# Designing a nanobody against a rubrerythrin diiron-binding protein

The target is a bacterial rubrerythrin diiron-binding domain-containing protein.

Target sequence: MGITFNADEIFEMAEEIERNGARFYREAAKKTDDEKTKQLLLDMAAMEDGHLHTFEQMRKELGPKDKAQMVFDPDNESALYLQTMADGRGYEGKVSPTEKLTGKETPQEILKIAVDAEKNSVVFYVGLKDLVPAKAGKDKVENIIREEMGHIANLNKELAALK

Starting nanobody, numbered sequentially along the chain: QVQLVESGGGLVQPGGSLRLSCAASGIDFDIFFMGWYRQAPGKQRELVARSRKTLPDLYADSVKGRFTISRDNDKSTVYLQMNSLKPEDTAVYYCNILIYNTGRFVFLGSWGQGTQVTVSS

Here is the predicted structure of the unmutated complex.
């Protein structure tokens, strides 16, 4: 048995990812003393704001048919893929899903958390891309994926510099 | 640490009403979605209703107009008001929540116990 969402809900989840990402980068920037790194984090936050707006617009363009259709595709397994992202570490997992950041994380820990979060968003958006009709902005999702991959590269460079 | 406790089930005659509650404890996050699923004997679990963060509440077609979902975020509790109950509503009802935590959506549900609703004349 799987968990199902409609396209409206999956875009709302994408919007939440971007909203929380922008907040995370802005909070990280406040804790950063290096002006170059602070500006990089603020630039990433602004990119996340742009992604949020893009997803909001794409959701508004969904038709009633798109909104009514549950995302479940047993023949192609794309619904199982998104389902795994939604509950792969859920109720039965060993990871504590409700652990909150303590505020005592080292810069290294913060950057590793950011890298993991960006990787998760890329995986989520790869699945989301298959739900988007070409005229409704599939290329926009592909561009967002490339930008998130750029964030991963930049964060890994910062992690390497902390050695 | 996270617990979801369903309550409010019982035996009721057709046309009757029940109100289900699901209390979540051990949560220190804004809850993104809260919802109810049900499972009748020999059937798969199905979505009954979902309270969503920015979207209108979602209902299964079979319960629209009869069931109302509501939530109390301060108490981390979701409710399902079930009116005009039919024998077809007989099932074990489960609640779940979806949270977003530091780059991940996490789906939390009580798939073991639930609360039994039986509609019988």
């Amino acid at each position: 048995m799987g968990i199902t969402f409609n396209a409206d809900e999956i875009f709302e989840m994408a919007e939440e990812i971007e909203r929380n990402g922008a907040r995370f980068y802005r909070e990280a920037a406040k804790k950063t003393d290096d002006e170059k790194t602070k500006q990089l984090l603020l630039d990433m936050a602004a990119m996340e704001d742009g992604h949020l707006h893009t997803f909001e617009q794409m959701r508004k363009e969904l038709g009633p048919k798109d909104k009514a259709q549950m995302v479940f595709d047993p023949d192609n397994e794309s619904a199982l893929y998104l389902q795994t992202m939604a509950d792969g570490r859920g109720y039965e997992g060993k990871v504590s899903p409700t652990e909150k950041l303590t505020g005592k994380e080292t810069p290294q820990e913060i950057l590793k958390i950011a890298v993991d979060a960006e990787k998760n968003s890329v995986v989520f958006y790869v699945g989301l891309k298959d739900l988007v009709p070409a005229k409704a902005g599939k290329d926009k999702v592909e561009n967002i994926i490339r930008e998130e991959m750029g964030h991963i590269a930049n964060l890994n460079k910062e992690l390497a510099a902390l050695k | 640490q996270v617990q979801l406790v369903e309550s409010g089930g019982g035996l009721v005659q057709p046309g009757g009403s029940l109100r289900l509650s699901c209390a979540a404890s051990g949560i220190d996050f804004d809850i993104f979605f809260m919802g109810w699923y049900r499972q009748a004997p020999g059937k798969q679990r199905e979505l009954v209703a979902r309270s969503r963060k920015t979207l209108p509440d979602l209902y299964a077609d079979s319960v629209k107009g009869r069931f109302t979902i509501s939530r109390d975020n301060d108490k981390s509790t979701v409710y399902l008001q079930m009116n005009s109950l039919k024998p077809e509503d007989t099932a074990v009802y489960y609640c779940n929540i979806l949270i977003y935590n530091t780059g991940r959506f996490v789906f939390l549900g009580s798939w073991g116990q639930g609360t039994q609703v039986t509609v019988s004349s």

Every structure and effect on binding described here comes from computation, not experiment.

## Phe105Trp

What does a larger ring in CDR3 do? Phe105Trp is predicted to destabilize the complex severely, and the starting nanobody remains the working design. Phe105 rests against the target's helical Met13, Glu16 and Ile17. With tryptophan, no reliable binding arrangement emerges, perhaps because the indole does not fit there.

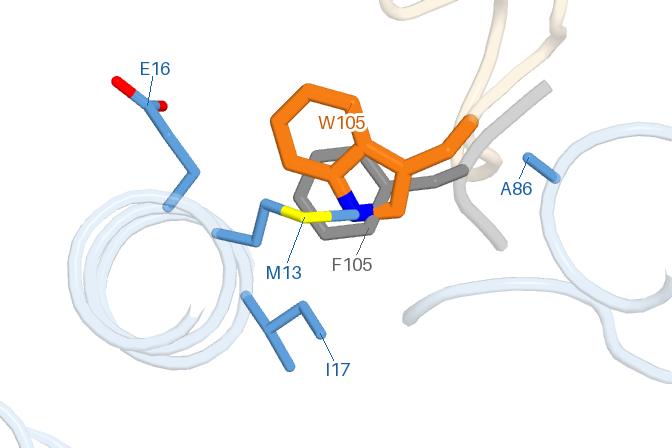
Phe105Trp near target Met13, Glu16, Ile17 and Ala86, with the old side chain gray, the new one orange and target residues blue. Throughout, dashed lines are the polar contacts of just the one model drawn; the text goes by what most predictions agree on, which may be fewer bonds.

## Arg52Lys and Phe107Trp

How do conservative replacements in CDR2 and CDR3 fare together? The pair is expected to reduce affinity and is dropped. The nanobody docks differently: position 52 trades a salt bridge with target Glu9 for contact with Tyr91, while position 107 leaves target Ile3, Ala86 and Asp87 for Glu12, Met13 and Glu16. Either replacement could be responsible.

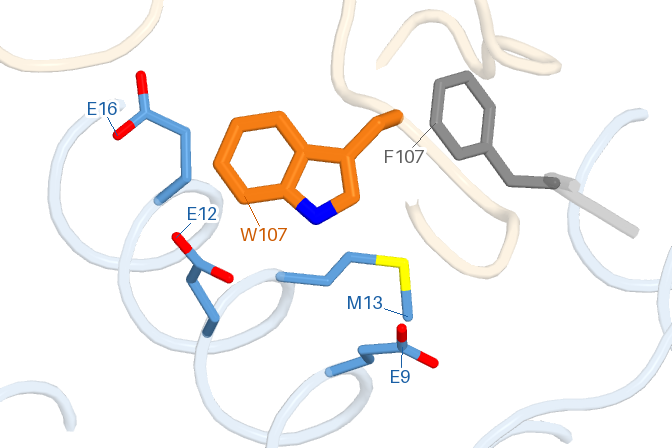
Phe107Trp with target Glu9, Glu12, Met13 and Glu16, the old binder overlaid on the new pose.

## Phe32Tyr

Does an added hydroxyl suit this CDR1 ring? Computed binding goes down, so phenylalanine stays. Phe32 lies across target Glu12, Met13 and Glu16. Tyrosine hydrogen-bonds to Glu12 but loses Met13 as the binder shifts, suggesting that nonpolar packing is worth more here than the new bond.

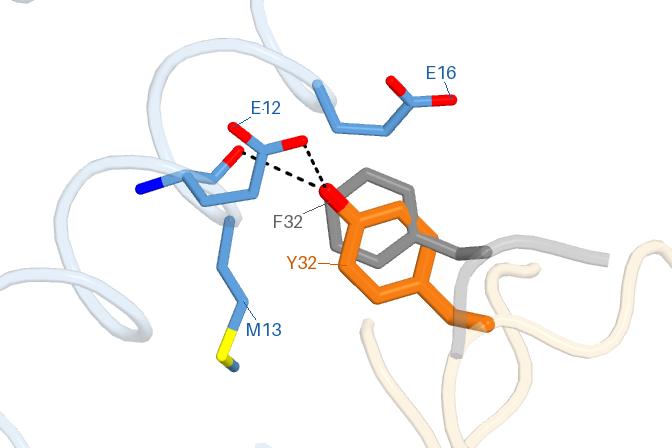
Phe32Tyr beside target Glu12, Met13 and Glu16.

## Phe29Lys and Val106Phe

What follows when CDR1 loses a ring and CDR3 gains one? The pair is predicted to stabilize the complex and enters the working design. Lys29 gives up phenylalanine's contacts with target Thr98 and Lys100, and position 106 moves from target Pro97 to Tyr81. As the pose shifts, binder Tyr37 hydrogen-bonds to the backbone of target Thr4, and binder Arg104 engages target Glu99 and Asn120. Binder Phe105 also leaves target Met13. The gain may come from this rearrangement, and neither replacement can be credited alone.

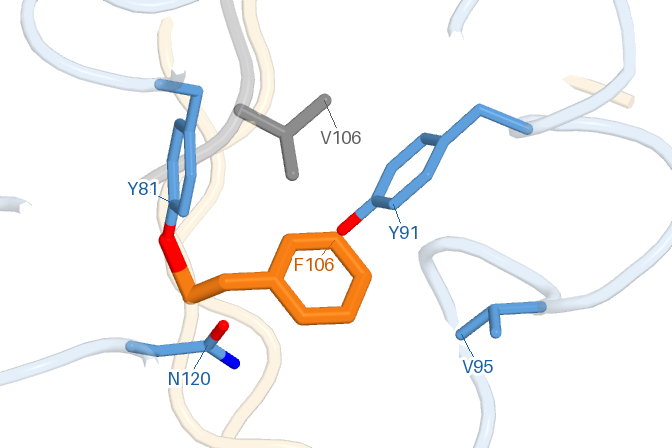
Val106Phe with target Tyr81, Tyr91, Val95 and Asn120, the old binder overlaid on the new pose.

## Arg52Lys and Phe105Ser

What if the CDR2 lysine comes with a small polar residue in CDR3? Computed binding is essentially unchanged, and the pair is not kept. Lys52 preserves the salt bridge with target Glu9. Phe105 now sits against target Phe24, Ile113 and Ala117; serine retains Ala117 and hydrogen-bonds to Ser121, possibly offsetting the lost packing.

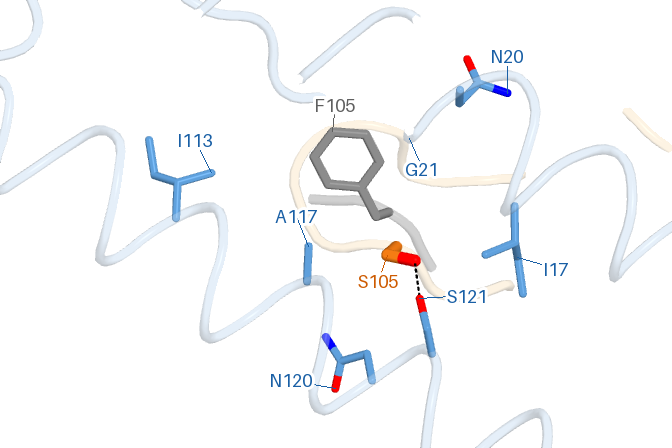
Phe105Ser among target Ile17, Asn20, Gly21, Ile113, Ala117, Asn120 and Ser121.

## Tyr100Lys

Can a positive charge stand in for this CDR3 ring? Tyr100Lys ranks far worse and is discarded. Tyrosine covers target Glu16, Ile17 and Asn20. Lysine forms a salt bridge with Glu16 but abandons the other two and approaches target Arg23, and the pose shifts. Lost packing and charge repulsion probably outweigh the ion pair.

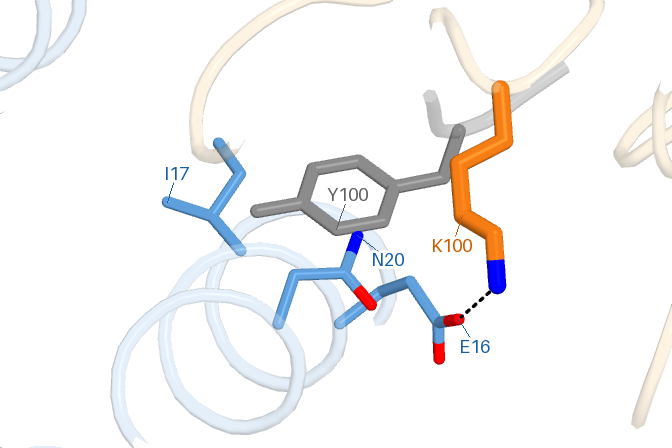
Tyr100Lys beside target Glu16, Ile17 and Asn20.

## Gly103Thr

What does a side chain at this CDR3 glycine do? The replacement is expected to enhance affinity and joins the working design. Glycine only grazes the target, whereas threonine settles against the target's loop residues Lys100 and Leu101. Nearby, binder Thr102, Phe105 and Phe106 pick up target Asn20, Gly21 and Asn120, respectively. Threonine may both fill space and steady CDR3.

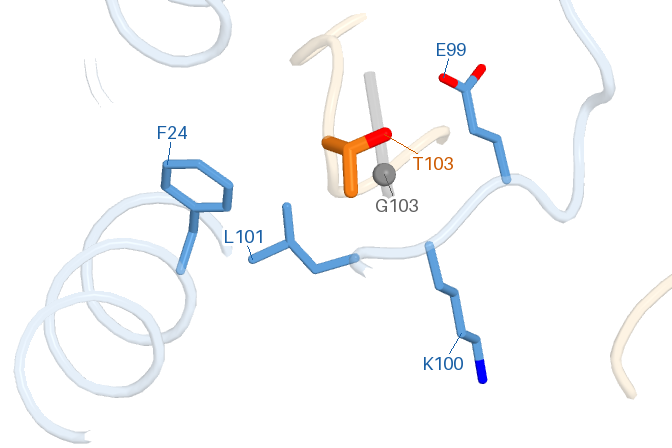
Gly103Thr near target Phe24, Glu99, Lys100 and Leu101.

## Gly26Asp and Tyr100Ser

How does an acid in CDR1 combine with a shorter CDR3 side chain? The pair is expected to hurt, so it is left out. Gly26 only brushes target Thr98, and aspartate finds no lasting partner. Ser100 hydrogen-bonds to target Asn20 but loses the ring's packing along the helix. That loss is a likely cause, given the lysine result, though this step does not isolate it.

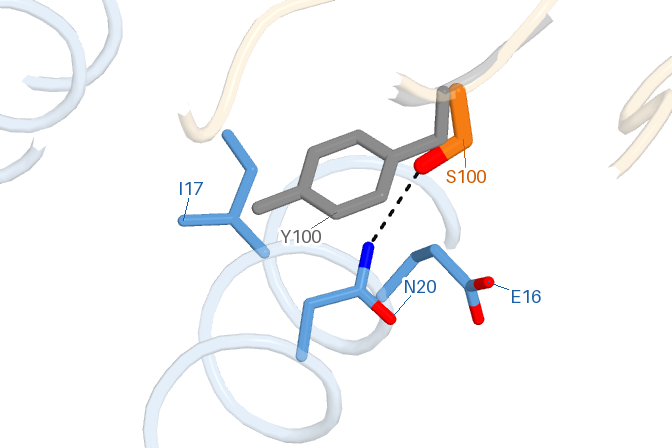
Tyr100Ser beside target Glu16, Ile17 and Asn20.

## Leu98Phe

Is a bulkier hydrophobic residue useful here in CDR3? Leu98Phe is predicted to destabilize the complex, and leucine is retained. Both side chains touch target Phe5, Met13 and Ala86, so the contacts do not explain the decline. The rigid ring may simply fit less comfortably.

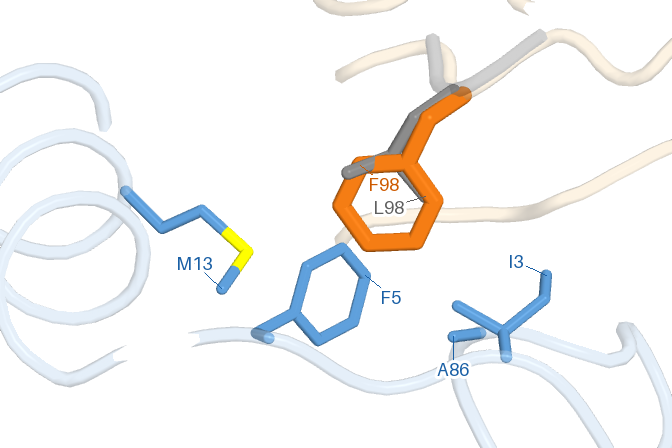
Leu98Phe among target Ile3, Phe5, Met13 and Ala86.

## Arg104Lys and Phe107Leu

What happens when two CDR3 residues change shape but keep their general character? The design ranks worse and is set aside. Arg104 forms a salt bridge with target Glu99; in the shifted pose, lysine pairs with Glu48 and Glu118 instead. Phe107 by now occupies the target's Met13, Glu16 and Ile17 patch, which leucine leaves for Val95. Removing that ring may be costly, but the two effects cannot be separated.

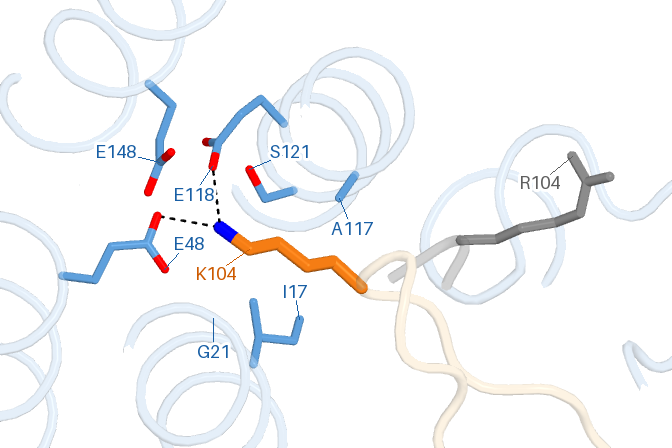
Arg104Lys with target Ile17, Gly21, Glu48, Ala117, Glu118, Ser121 and Glu148, the old binder overlaid on the new pose.

## Gly109Ala

Does a methyl group matter near the end of CDR3? Computed binding holds level, and glycine stays. Both residues make a backbone hydrogen bond with target Ala86. Alanine adds packing against Ala86 and Asp87, apparently too little to matter.

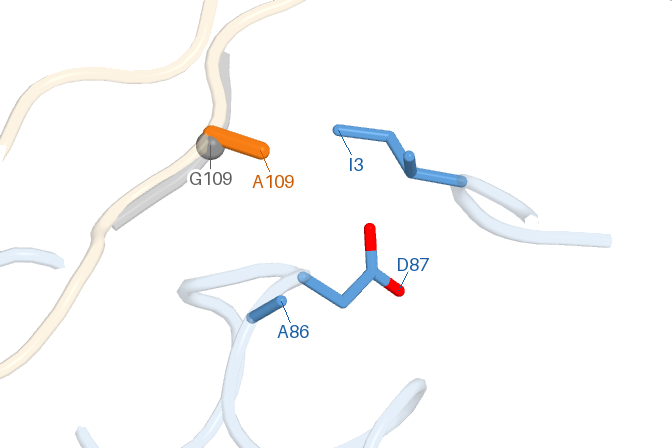
Gly109Ala near target Ile3, Ala86 and Asp87.

## Leu98Ala

What about shrinking this CDR3 leucine? The replacement is expected to reduce affinity and is not adopted. Alanine no longer holds target Phe5, Met13 or Ala86, and the binder shifts, losing framework contacts with target Met1 and Ile3. Since phenylalanine also ranks worse, the site seems to favor leucine's intermediate size.

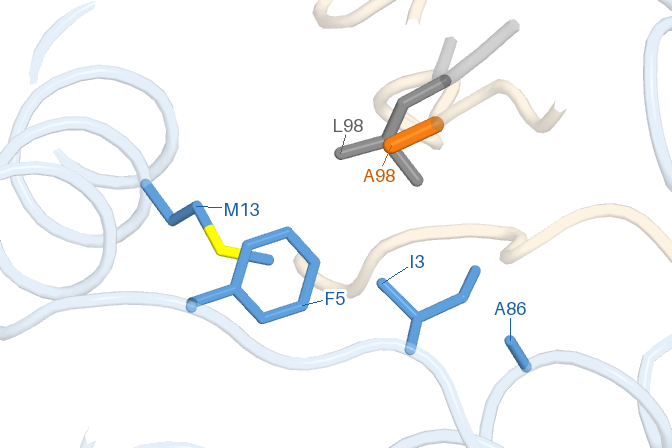
Leu98Ala among target Ile3, Phe5, Met13 and Ala86.

## Phe105Trp

How does this CDR3 tryptophan fare in the current working design? This time it is predicted to stabilize the complex, and it is carried forward. Phe105 now lies against target Gly21, Phe24, Ala117 and Glu118. Tryptophan keeps these and reaches Tyr25, although binder Thr103 loses its packing on target Lys100 and Leu101. The position has moved since the first step, and its new site apparently has room for an indole.

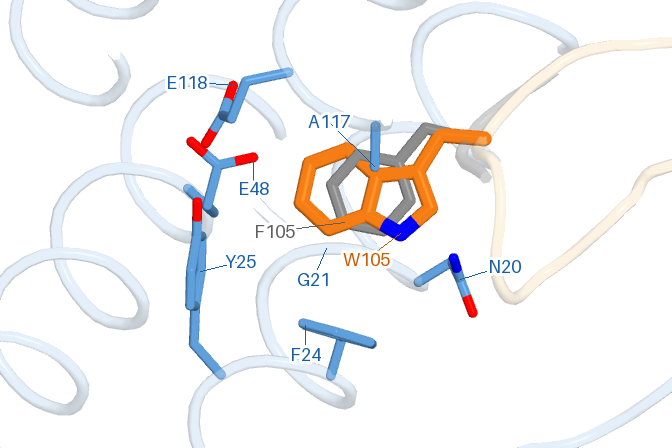
Phe105Trp among target Asn20, Gly21, Phe24, Tyr25, Glu48, Ala117 and Glu118.

## Phe33Asn and Arg50His

What do smaller polar residues do in CDR1 and CDR2? Computed binding goes down sharply, and both are rejected. Phe33 packs against target Phe5, Glu9 and Glu12, while asparagine only skims Glu12. Arg50 contacts target Phe5, bonds to the Thr4 backbone and forms a salt bridge with Glu9; histidine manages just a hydrogen bond to Glu9. Together they probably dismantle an anchor, though each one's share is unknown.

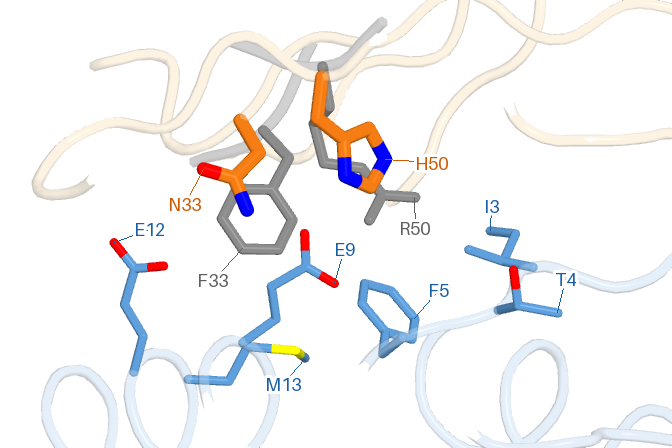
Arg50His and Phe33Asn with target Ile3, Thr4, Phe5, Glu9, Glu12 and Met13.

## Phe106Met

Can a flexible side chain replace this CDR3 ring? Predicted affinity is about the same, so the working design keeps phenylalanine. Methionine preserves contact with target Asn120 and adds Tyr91, while other contacts come and go. An aromatic ring seems unnecessary here.

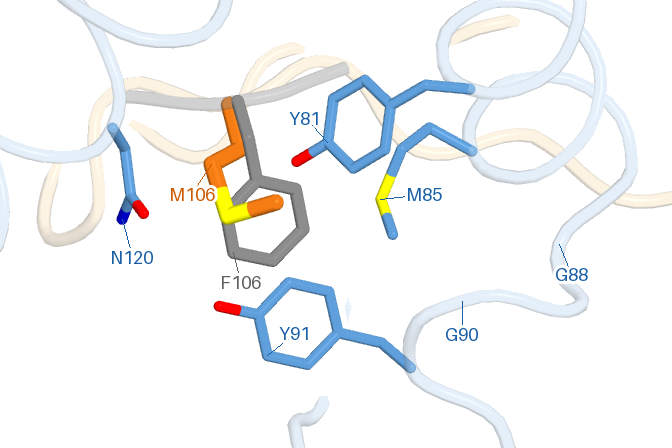
Phe106Met near target Tyr81, Met85, Gly88, Gly90, Tyr91 and Asn120.

## Asn96Ser

What does trimming the base of CDR3 do? The design ranks about equally, and asparagine remains. Asn96 touches target Ile3, whereas serine has no consistent partner, suggesting that this contact contributes little.

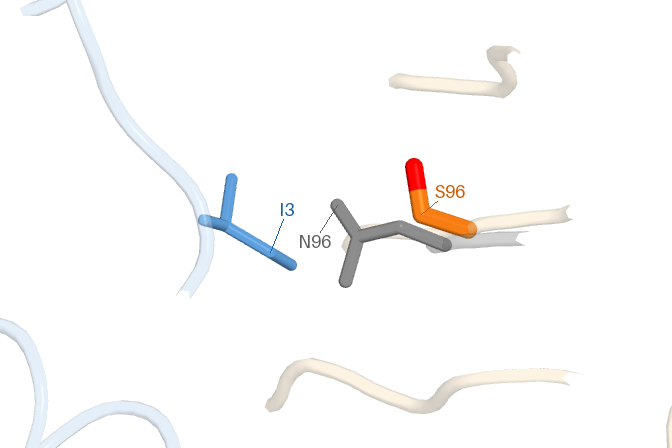
Asn96Ser beside target Ile3.

## Leu108Lys

Is a charge tolerated at this CDR3 leucine? Computed binding hardly moves, and the replacement is not kept. Leucine lies against target Asp87 and Tyr91. Lysine contacts target Pro97 instead, with no salt bridge to Asp87, so the position appears permissive.

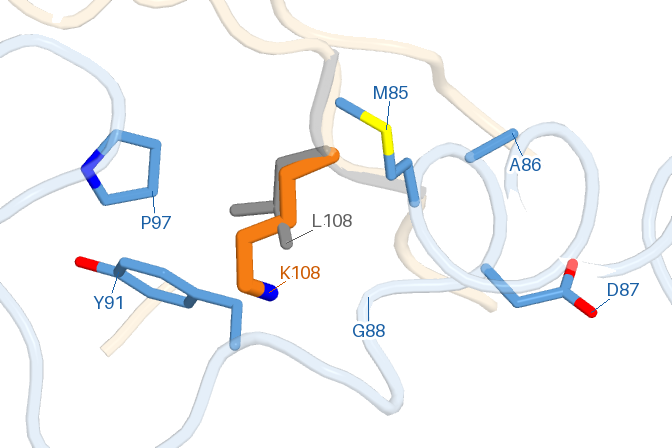
Leu108Lys near target Met85, Ala86, Asp87, Gly88, Tyr91 and Pro97.

## Phe32Arg and Leu58Val

How does a CDR1 arginine fare alongside a shorter CDR2 residue? The pair is expected to hurt and is dropped. Arg32 forms salt bridges with target Glu12 and Glu16 but loses Met13, and binder Lys53 loses its own bridge to Glu16. Position 58 has only marginal contact either way. As with tyrosine, polar bonds at position 32 seem a poor trade for packing, though valine's effect is not isolated.

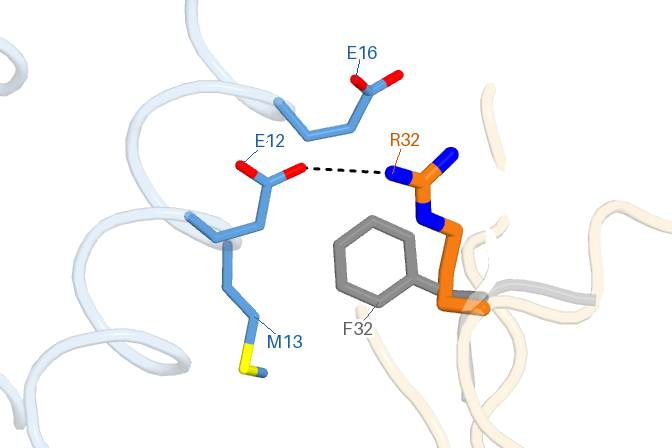
Phe32Arg beside target Glu12, Met13 and Glu16.

## What the target wants

The best design carries Phe29Lys, Gly103Thr, Phe105Trp and Val106Phe. It ranks far better than the start, with a confidently predicted interface.

Final sequence: QVQLVESGGGLVQPGGSLRLSCAASGIDKDIFFMGWYRQAPGKQRELVARSRKTLPDLYADSVKGRFTISRDNDKSTVYLQMNSLKPEDTAVYYCNILIYNTTRWFFLGSWGQGTQVTVSS

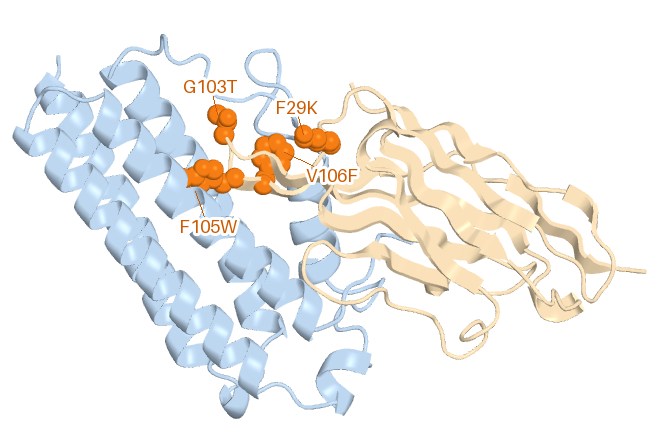
The final complex, with the target pale blue, the binder pale orange and side chains that differ from the start as orange spheres.

The predictions favor broad packing along the target helix running through Glu12, Met13, Glu16, Ile17 and Asn20. Binder Phe32, Tyr100 and Phe107 supply rings there, while Phe33 and the medium-sized Leu98 cover target Phe5. Around target Glu9, they favor retaining binder Arg50 and a positive charge at position 52.

Further along CDR3, threonine is preferred to glycine at position 103. Tryptophan is favored at 105 once the loop places it by target Gly21, Phe24 and Tyr25. Binder positions 96, 106, 108 and 109 tolerate the alternatives tried.

The predictions argue against exchanging the rings at binder positions 32 and 100 for polar or charged groups, resizing Leu98, or removing Phe33 and Arg50 together. Even on this acidic helix, a new salt bridge is not expected to repay lost packing.